The target is the glutamate-rich protein GrpB from Alkalihalophilus pseudofirmus.

Target sequence: MLGVNKGEVILVTHSENWKRLFDKEKSLLETIIGEQVKDIQQFGSTAIKGIEAKPIIDILVGVESLKDVEKFNNERLKEAGYYHLSRVQIDGKEVFAKFTDLENLTKTHILHVVEYQGDWWNEHISFRDYLNANPLVSKEYESLKKNLAEKYPNDEHSYTNEKKQFVDEILNEM

Starting minibinder sequence: MTRAERDRADIKAIIRLARAAGLTDSQIIGLLAYFLSNDDADDDNYPPVTFTLEELREAIAKARR

Structure prediction before any mutation:
């Protein structure tokens, strides 16, 4: 089951269904934005075998230029539950989120739109692949996330900020 | 007030005002996504986004057009 309510930090046991749910969503996205994208891949913790993660599927969407986001059919994206998070100001990335619940802002999927084979794309794909190739490192990452979720069960910002420090350390080891 | 309590209060206020103005559920989700976005992907952190009642009223009026 996918979905995390706004502001909550919940980790669940890895589900083999997450890959299938990603494949289903990739097919849907291809019908909506496929003409504007070079590739669509799963990344983030749900794409790392054998570790707990928030039940939210992170999707990396590679475009030739971020200007191509202007060509996305926003009406069809909204019909599929995707909303552009336009107040998020990250250089080199545009973010959309799929919401299934109005009152809790329950998110099930996040689209991270970046330049195909650019720095963001390569870094996130390499991180995923490194952890899948190094089970001991992925277990260290899992242990960190579990500790942070216990420390910050209702503070998504603190959870994310402290998690980023470890992610940066892993990236330097690669 | 905790961050989670503030978020819940903000969600209720946005829904209440937007429904009173006749917005659809899709439009209300759009407002919530716009005003309450602080999404994280594994290595990302966004600063908290705050807004005023005036900003919310202006966004509701714009969505009705």
């Amino acid at each position: 089951m996918l979905g995390v309510n706004k502001g909550e930090v919940i980790l669940v046991t890895h589900s083999e269904n997450w890959k299938r749910l990603f494949d289903k969503e990739k097919s849907l996205l291809e019908t909506i934005i496929g003409e504007q994208v070079k590739d669509i891949q799963q990344f983030g913790s749900t794409a790392i075998k054998g570790i707990e993660a928030k039940p939210i599927i992170d999707i990396l969407v590679g475009v030739e230029s971020l200007k191509d986001v202007e060509k996305f059919n926003n009406e069809r994206l909204k019909e599929a539950g995707y909303y552009h998070l336009s107040r998020v100001q990250i250089d080199g990335k545009e973010v959309f989120a799929k919401f299934t619940d109005l009152e809790n802002l329950t998110k099930t999927h996040i689209l991270h739109v970046v330049e195909y084979q650019g720095d963001w794309w390569n870094e996130h794909i390499s991180f995923r692949d490194y952890l899948n190739a190094n089970p001991l490192v992925s277990k260290e990452y899992e242990s960190l996330k579990k500790n942070l979720a216990e420390k910050y069960p209702n503070d998504e910002h603190s959870y994310t900020n402290e998690k980023k420090q470890f992610v940066d350390e892993i990236l330097n080891e690669m | 007030m905790t961050r989670a309590e503030r978020d819940r209060a903000d969600i209720k206020a946005i829904i209440r005002l937007a429904r009173a103005a006749g917005l659809t559920d899709s439009q209300i989700i759009g407002l919530l996504a716009y005003f309450l976005s602080n999404d994280d992907a594994d290595d990302d952190n966004y600063p908290p986004v705050t807004f005023t009642l005036e900003e919310l009223r202006e966004a509701i009026a714009k969505a009705r057009r």

All structures and binding effects here are computed rather than measured, so they may be mistaken.

## Design 1

What does I29M+S37G+A41V do to the starting binder? It is expected to help greatly, and becomes the working design. On binder helix 2, M29 keeps the isoleucine's contacts with target Y83, F99 and L102 and adds D101. G37 trades packing against target L85 for a backbone hydrogen bond to K107, while V41, in the following loop, only grazes the target. No single change can be credited.

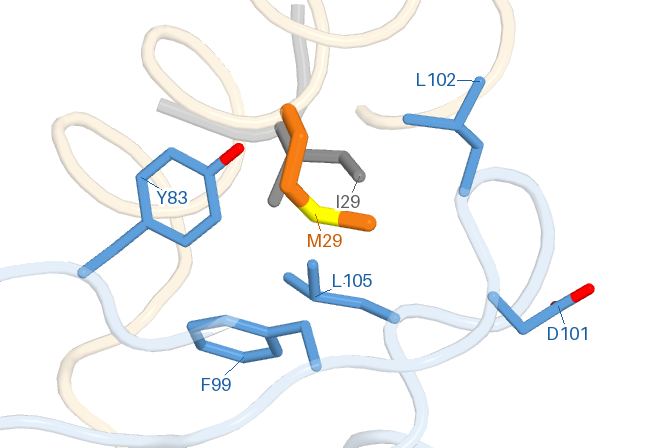
I29M beside target Y83, F99, D101 and L102, with the old side chain gray, the new one orange and target residues blue. These views use one predicted model apiece and draw its polar contacts as dashes; the text counts only contacts that most of the models share.

## Design 2

How does D7N+V49D fare? The pair is superior by the score and is carried forward. Position 7, in helix 1, rests against target K6 before and after. Loop position 49 leaves target R87 to form a salt bridge with K6, so a well-placed negative charge may account for the gain.

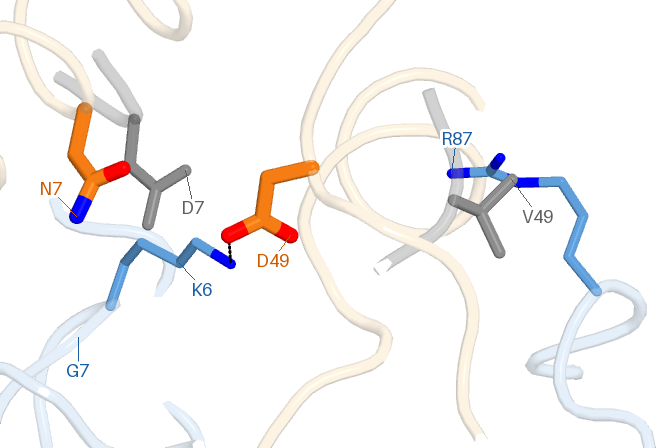
D7N+V49D near target K6, G7 and R87.

## Design 3

Does S26E, in helix 2, make a difference? The score hardly moves, and S26 stays. Glutamate keeps the backbone hydrogen bond to target Y83 but exchanges serine's side-chain bond for packing against target K78, apparently an even trade.

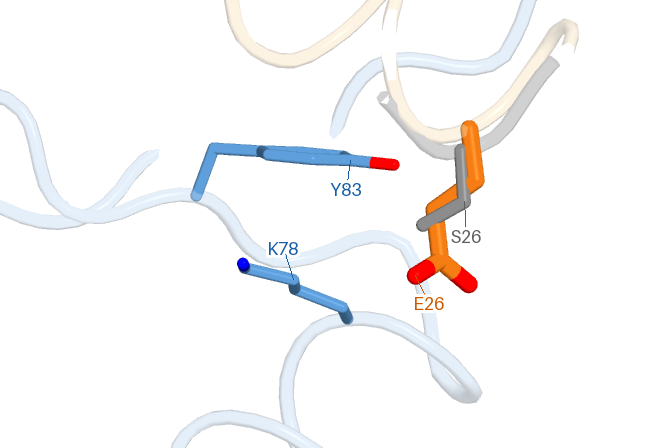
S26E with target K78 and Y83.

## Design 4

What if R3K swaps one positive residue for another in helix 1? The predicted effect is neutral, and the change is not kept. Arginine only brushes target N154 and D155, and lysine finds no lasting partner, so there seems little to lose.

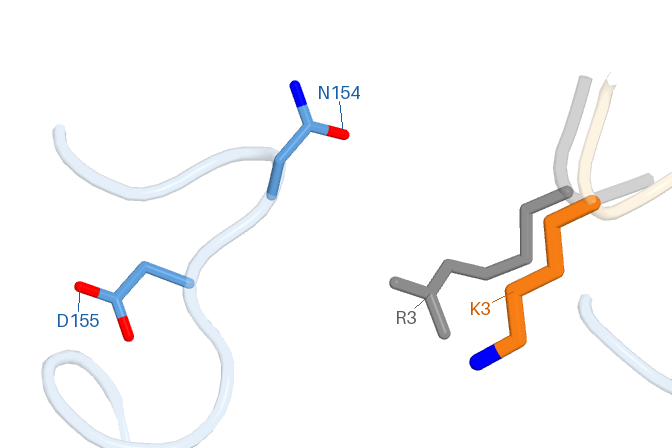
R3K near target N154 and D155.

## Design 5

What comes of removing a loop charge with D44Q? It ties with the working design, which stands. Aspartate lies loosely by target H157, N161 and K164, whereas glutamine settles against N161, a contact that seems to add little.

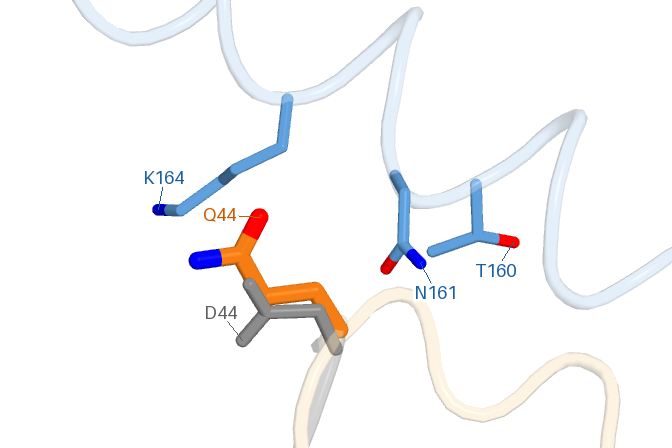
D44Q beside target T160, N161 and K164.

## Design 6

How does the binder take M29G+D44H+Y46S? It scores about the same, and nothing is adopted. G29 gives up most of methionine's packing around target Y83 and L102, and loop residue S46 loses tyrosine's contacts with target E156 and H157. H44 meets target I90, and binder D42 pairs with target K163. These gains may compensate, but the contacts do not clearly explain the tie.

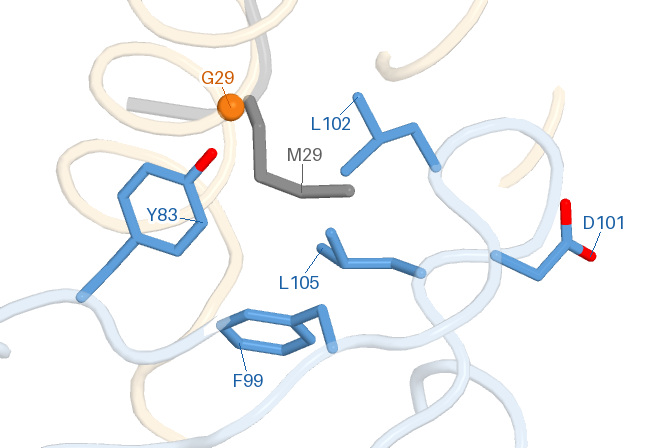
M29G facing target Y83, F99, D101 and L102.

## Design 7

And Y46N+P47N+A61E? No real effect is expected, so the working design is unchanged. In the loop, N46 has no steady partner, while N47 stays against target V88 and hydrogen-bonds to the Q89 backbone, perhaps offsetting that loss. Position 61, in helix 3, is off the interface either way.

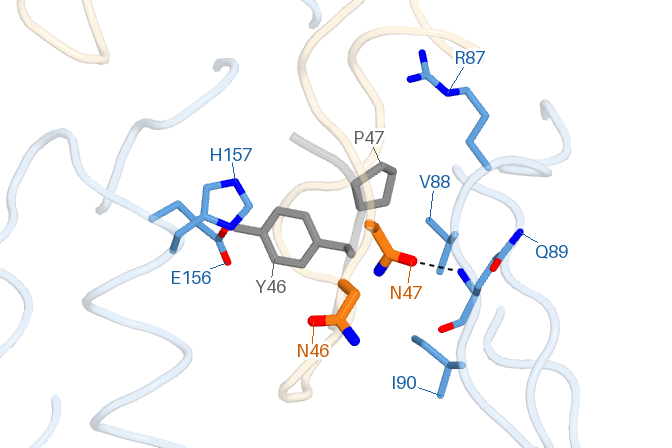
Y46N+P47N among target R87, V88, Q89, E156 and H157.

## Design 8

Where does L36Q+D42L+D49Q land? It is inferior by the score and is dropped. Q36, in helix 2, retains the backbone bond to target K6, and loop residue L42 leans on target H157 and T160. Q49, however, abandons the K6 salt bridge for target R87, and the binder shifts. Losing that charge pair is a plausible cause, though it is not tested alone.

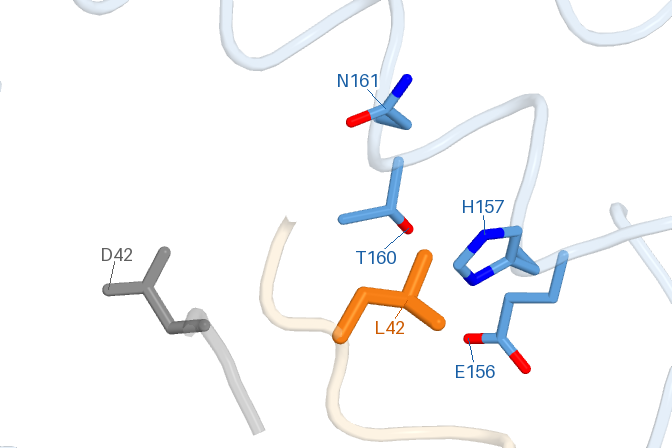
D42L near target H157 and T160, with the old binder laid onto the new pose.

## Design 9

What happens with R19Y+G37K+D42Q? The set is expected to hurt badly and is discarded. Beforehand, R19 in helix 1 and D42 in the loop scarcely reach the target, while the G37 backbone bonds to target K107. Afterward the binder cannot be placed reliably, so there are no new contacts to interpret. A lysine at 37 might crowd the site or repel K107.

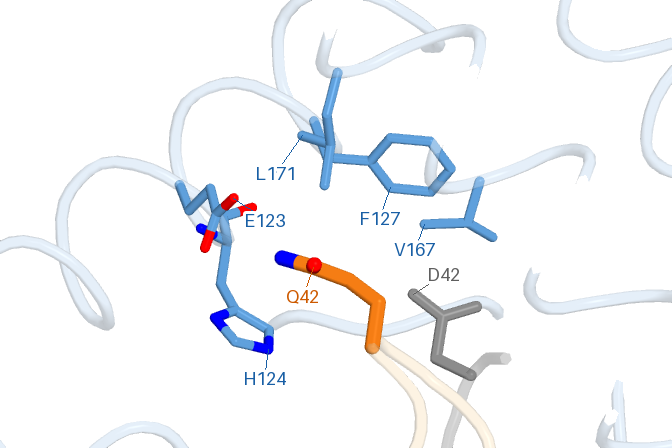
D42Q with target E123, H124 and F127, the old binder laid onto the new pose.

## Design 10

How does helix 2 respond to L32V+G37I? The design is far inferior by the score, and neither change survives. The shorter V32 keeps target L105 but loses L102. I37 touches target V88 instead of bonding to K107, and the binder moves. Together with design 9, this suggests that position 37 has little room for bulk, although other changes accompany both substitutions.

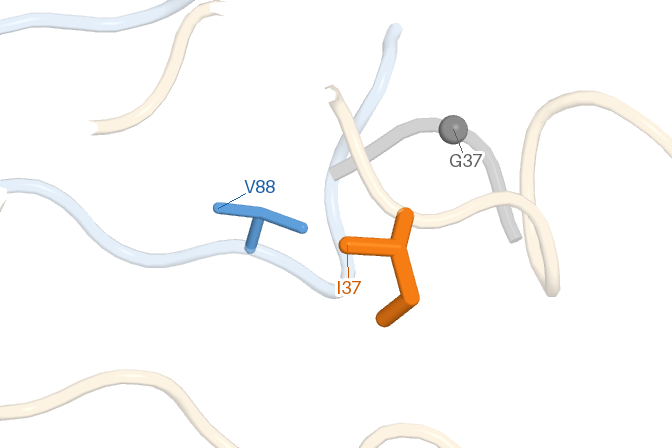
G37I beside target V88, with the old binder laid onto the new pose.

## Design 11

What about Y34D+N38W+V41M? A large loss in binding is predicted, so the working design stays. D34, in helix 2, adds hydrogen bonds to target S86. Both loop positions leave target V88, with W38 going to target K6 and K107 and M41 to target F43, D58 and H112. Binder S26 also loses its bonds to target Y83. The larger side chains may win new contacts at the expense of more useful ones.

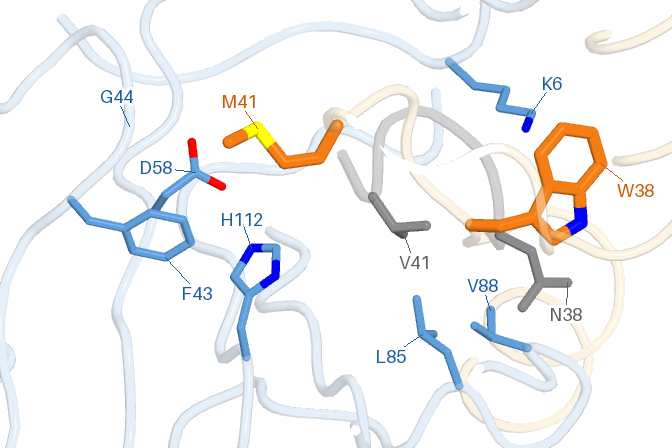
N38W+V41M among target K6, F43, D58, V88 and H112.

## Design 12

Does moving a loop proline, through D43P+P47N, matter? The result is level with the working design and is set aside. Position 43 moves from target I90 to T160, N161 and K164, while position 47 lets go of target R87 and V88. The gains and losses appear to cancel.

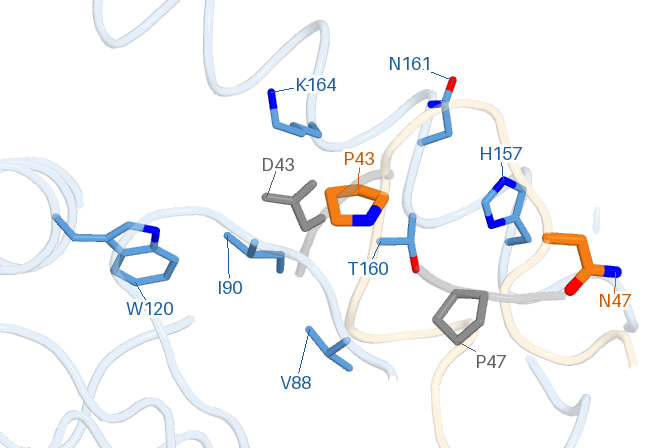
D43P+P47N near target V88, I90, T160, N161 and K164.

## Design 13

What does D42V do by itself? It is expected to help and joins the working design. Aspartate only skims target K93, H124 and T160, whereas valine sits against target V88. Nearby, binder D39 gains contact with target H157 and binder D40 with target K107, though two backbone bonds to target R87 disappear. A compact nonpolar side chain probably suits V88 and helps seat the loop.

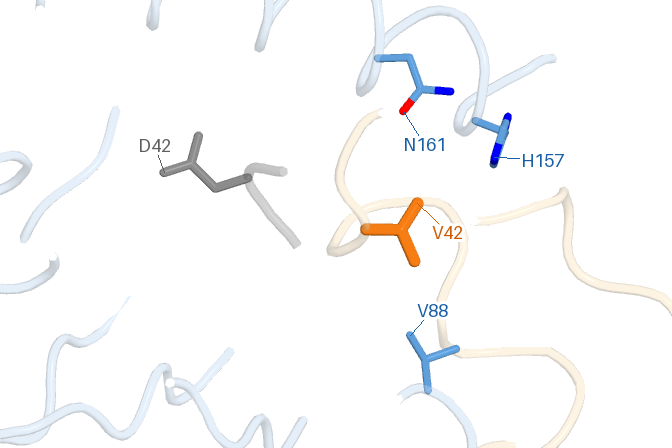
D42V with target V88, H157 and N161, the old binder laid onto the new pose.

## Design 14

How does I11D+P47Q compare? By the score it is much inferior, and it is rejected. In helix 1, I11 spans target K6, E103 and N104, but aspartate holds only K6, with a salt bridge. Loop residue Q47 gains hydrogen bonds to target R87, and the binder changes position. The new polar bonds seemingly cannot make up for the disturbed packing.

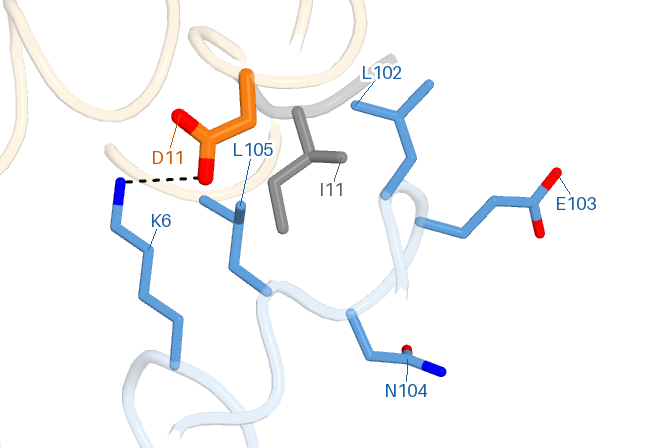
I11D beside target K6, E103 and N104.

## Design 15

What if V42D+Y46D puts two more acids in the loop? This is expected to hurt, and is not retained. D42 leaves target V88 for a salt bridge with K163. Y46 by now lies along target V88, Q89 and I90, bonding to the backbone of the last two, and aspartate hardly reaches that stretch. Since V42D undoes an earlier gain, the share due to Y46D is uncertain.

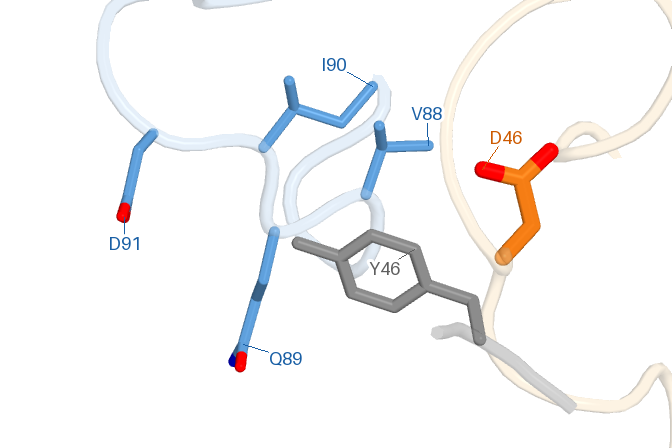
Y46D near target V88, Q89 and I90.

## Design 16

Which way does I11N+N38V+Y46W go? It comes out inferior by the score, leaving the working design in place. N11 replaces isoleucine's packing with a hydrogen bond to the target L102 backbone. V38 keeps target V88 and adds R87, while W46 touches target R87 and Q89 without tyrosine's hydrogen bonds. Binder G37 also loses its bond to target K107, and any of these losses could be responsible.

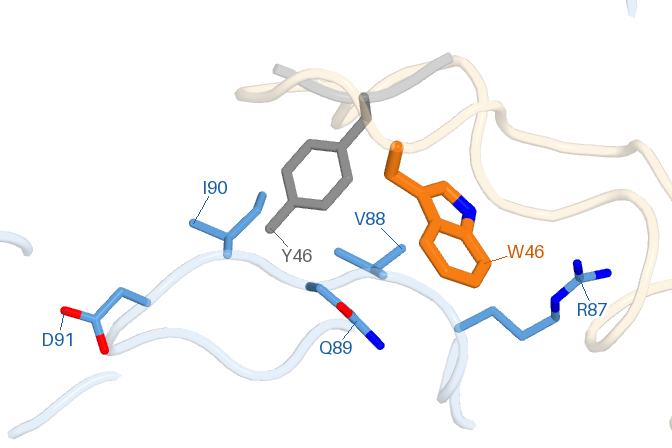
Y46W alongside target R87, V88, Q89 and I90.

## Design 17

What is the effect of R3Y in helix 1? It is expected to hurt slightly, so arginine remains. In the working design R3 now forms a salt bridge with target D155. Tyrosine still touches D155 but lacks the charge, which probably explains the small cost.

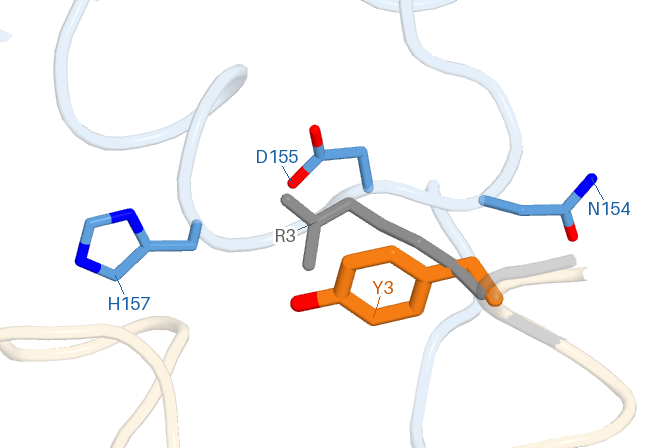
R3Y near target N154, D155 and H157.

## What the predictions favor

The best design overall is design 13, which carries D7N+I29M+S37G+A41V+D42V+V49D and is far superior to the start by the score.

Final sequence: MTRAERNRADIKAIIRLARAAGLTDSQIMGLLAYFLGNDDVVDDNYPPDTFTLEELREAIAKARR

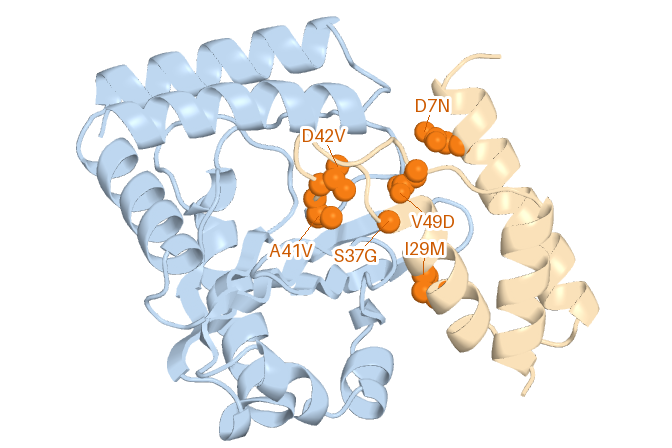
The final complex, with the target pale blue, the binder pale orange and side chains that differ from the start as orange spheres.

The predictions favor a binder whose helices lay nonpolar side chains on the target's Y83, F99, L102 and L105. Binder I15, I28, M29, L32 and A33 do this, although M29 is dispensable in one combination. Beside them, binder I11 covers target K6, E103 and N104, and a glycine at 37 brings the backbone up to target K107.

In the binder's loop, they favor valine at 42 against target V88, the only gain traced to a single change, and aspartate at 49 facing target K6. With V42 present, tyrosine at 46 along target V88 to I90 appears useful, as does, more modestly, arginine at 3 opposite target D155.

The changes to avoid, judging from combinations that score poorly, are large side chains at binder position 37, polar ones at 11, extra bulk at 38 and 41, and loss of the charge at 49. An added hydrogen bond or salt bridge is no assurance of better predicted binding when it displaces existing packing.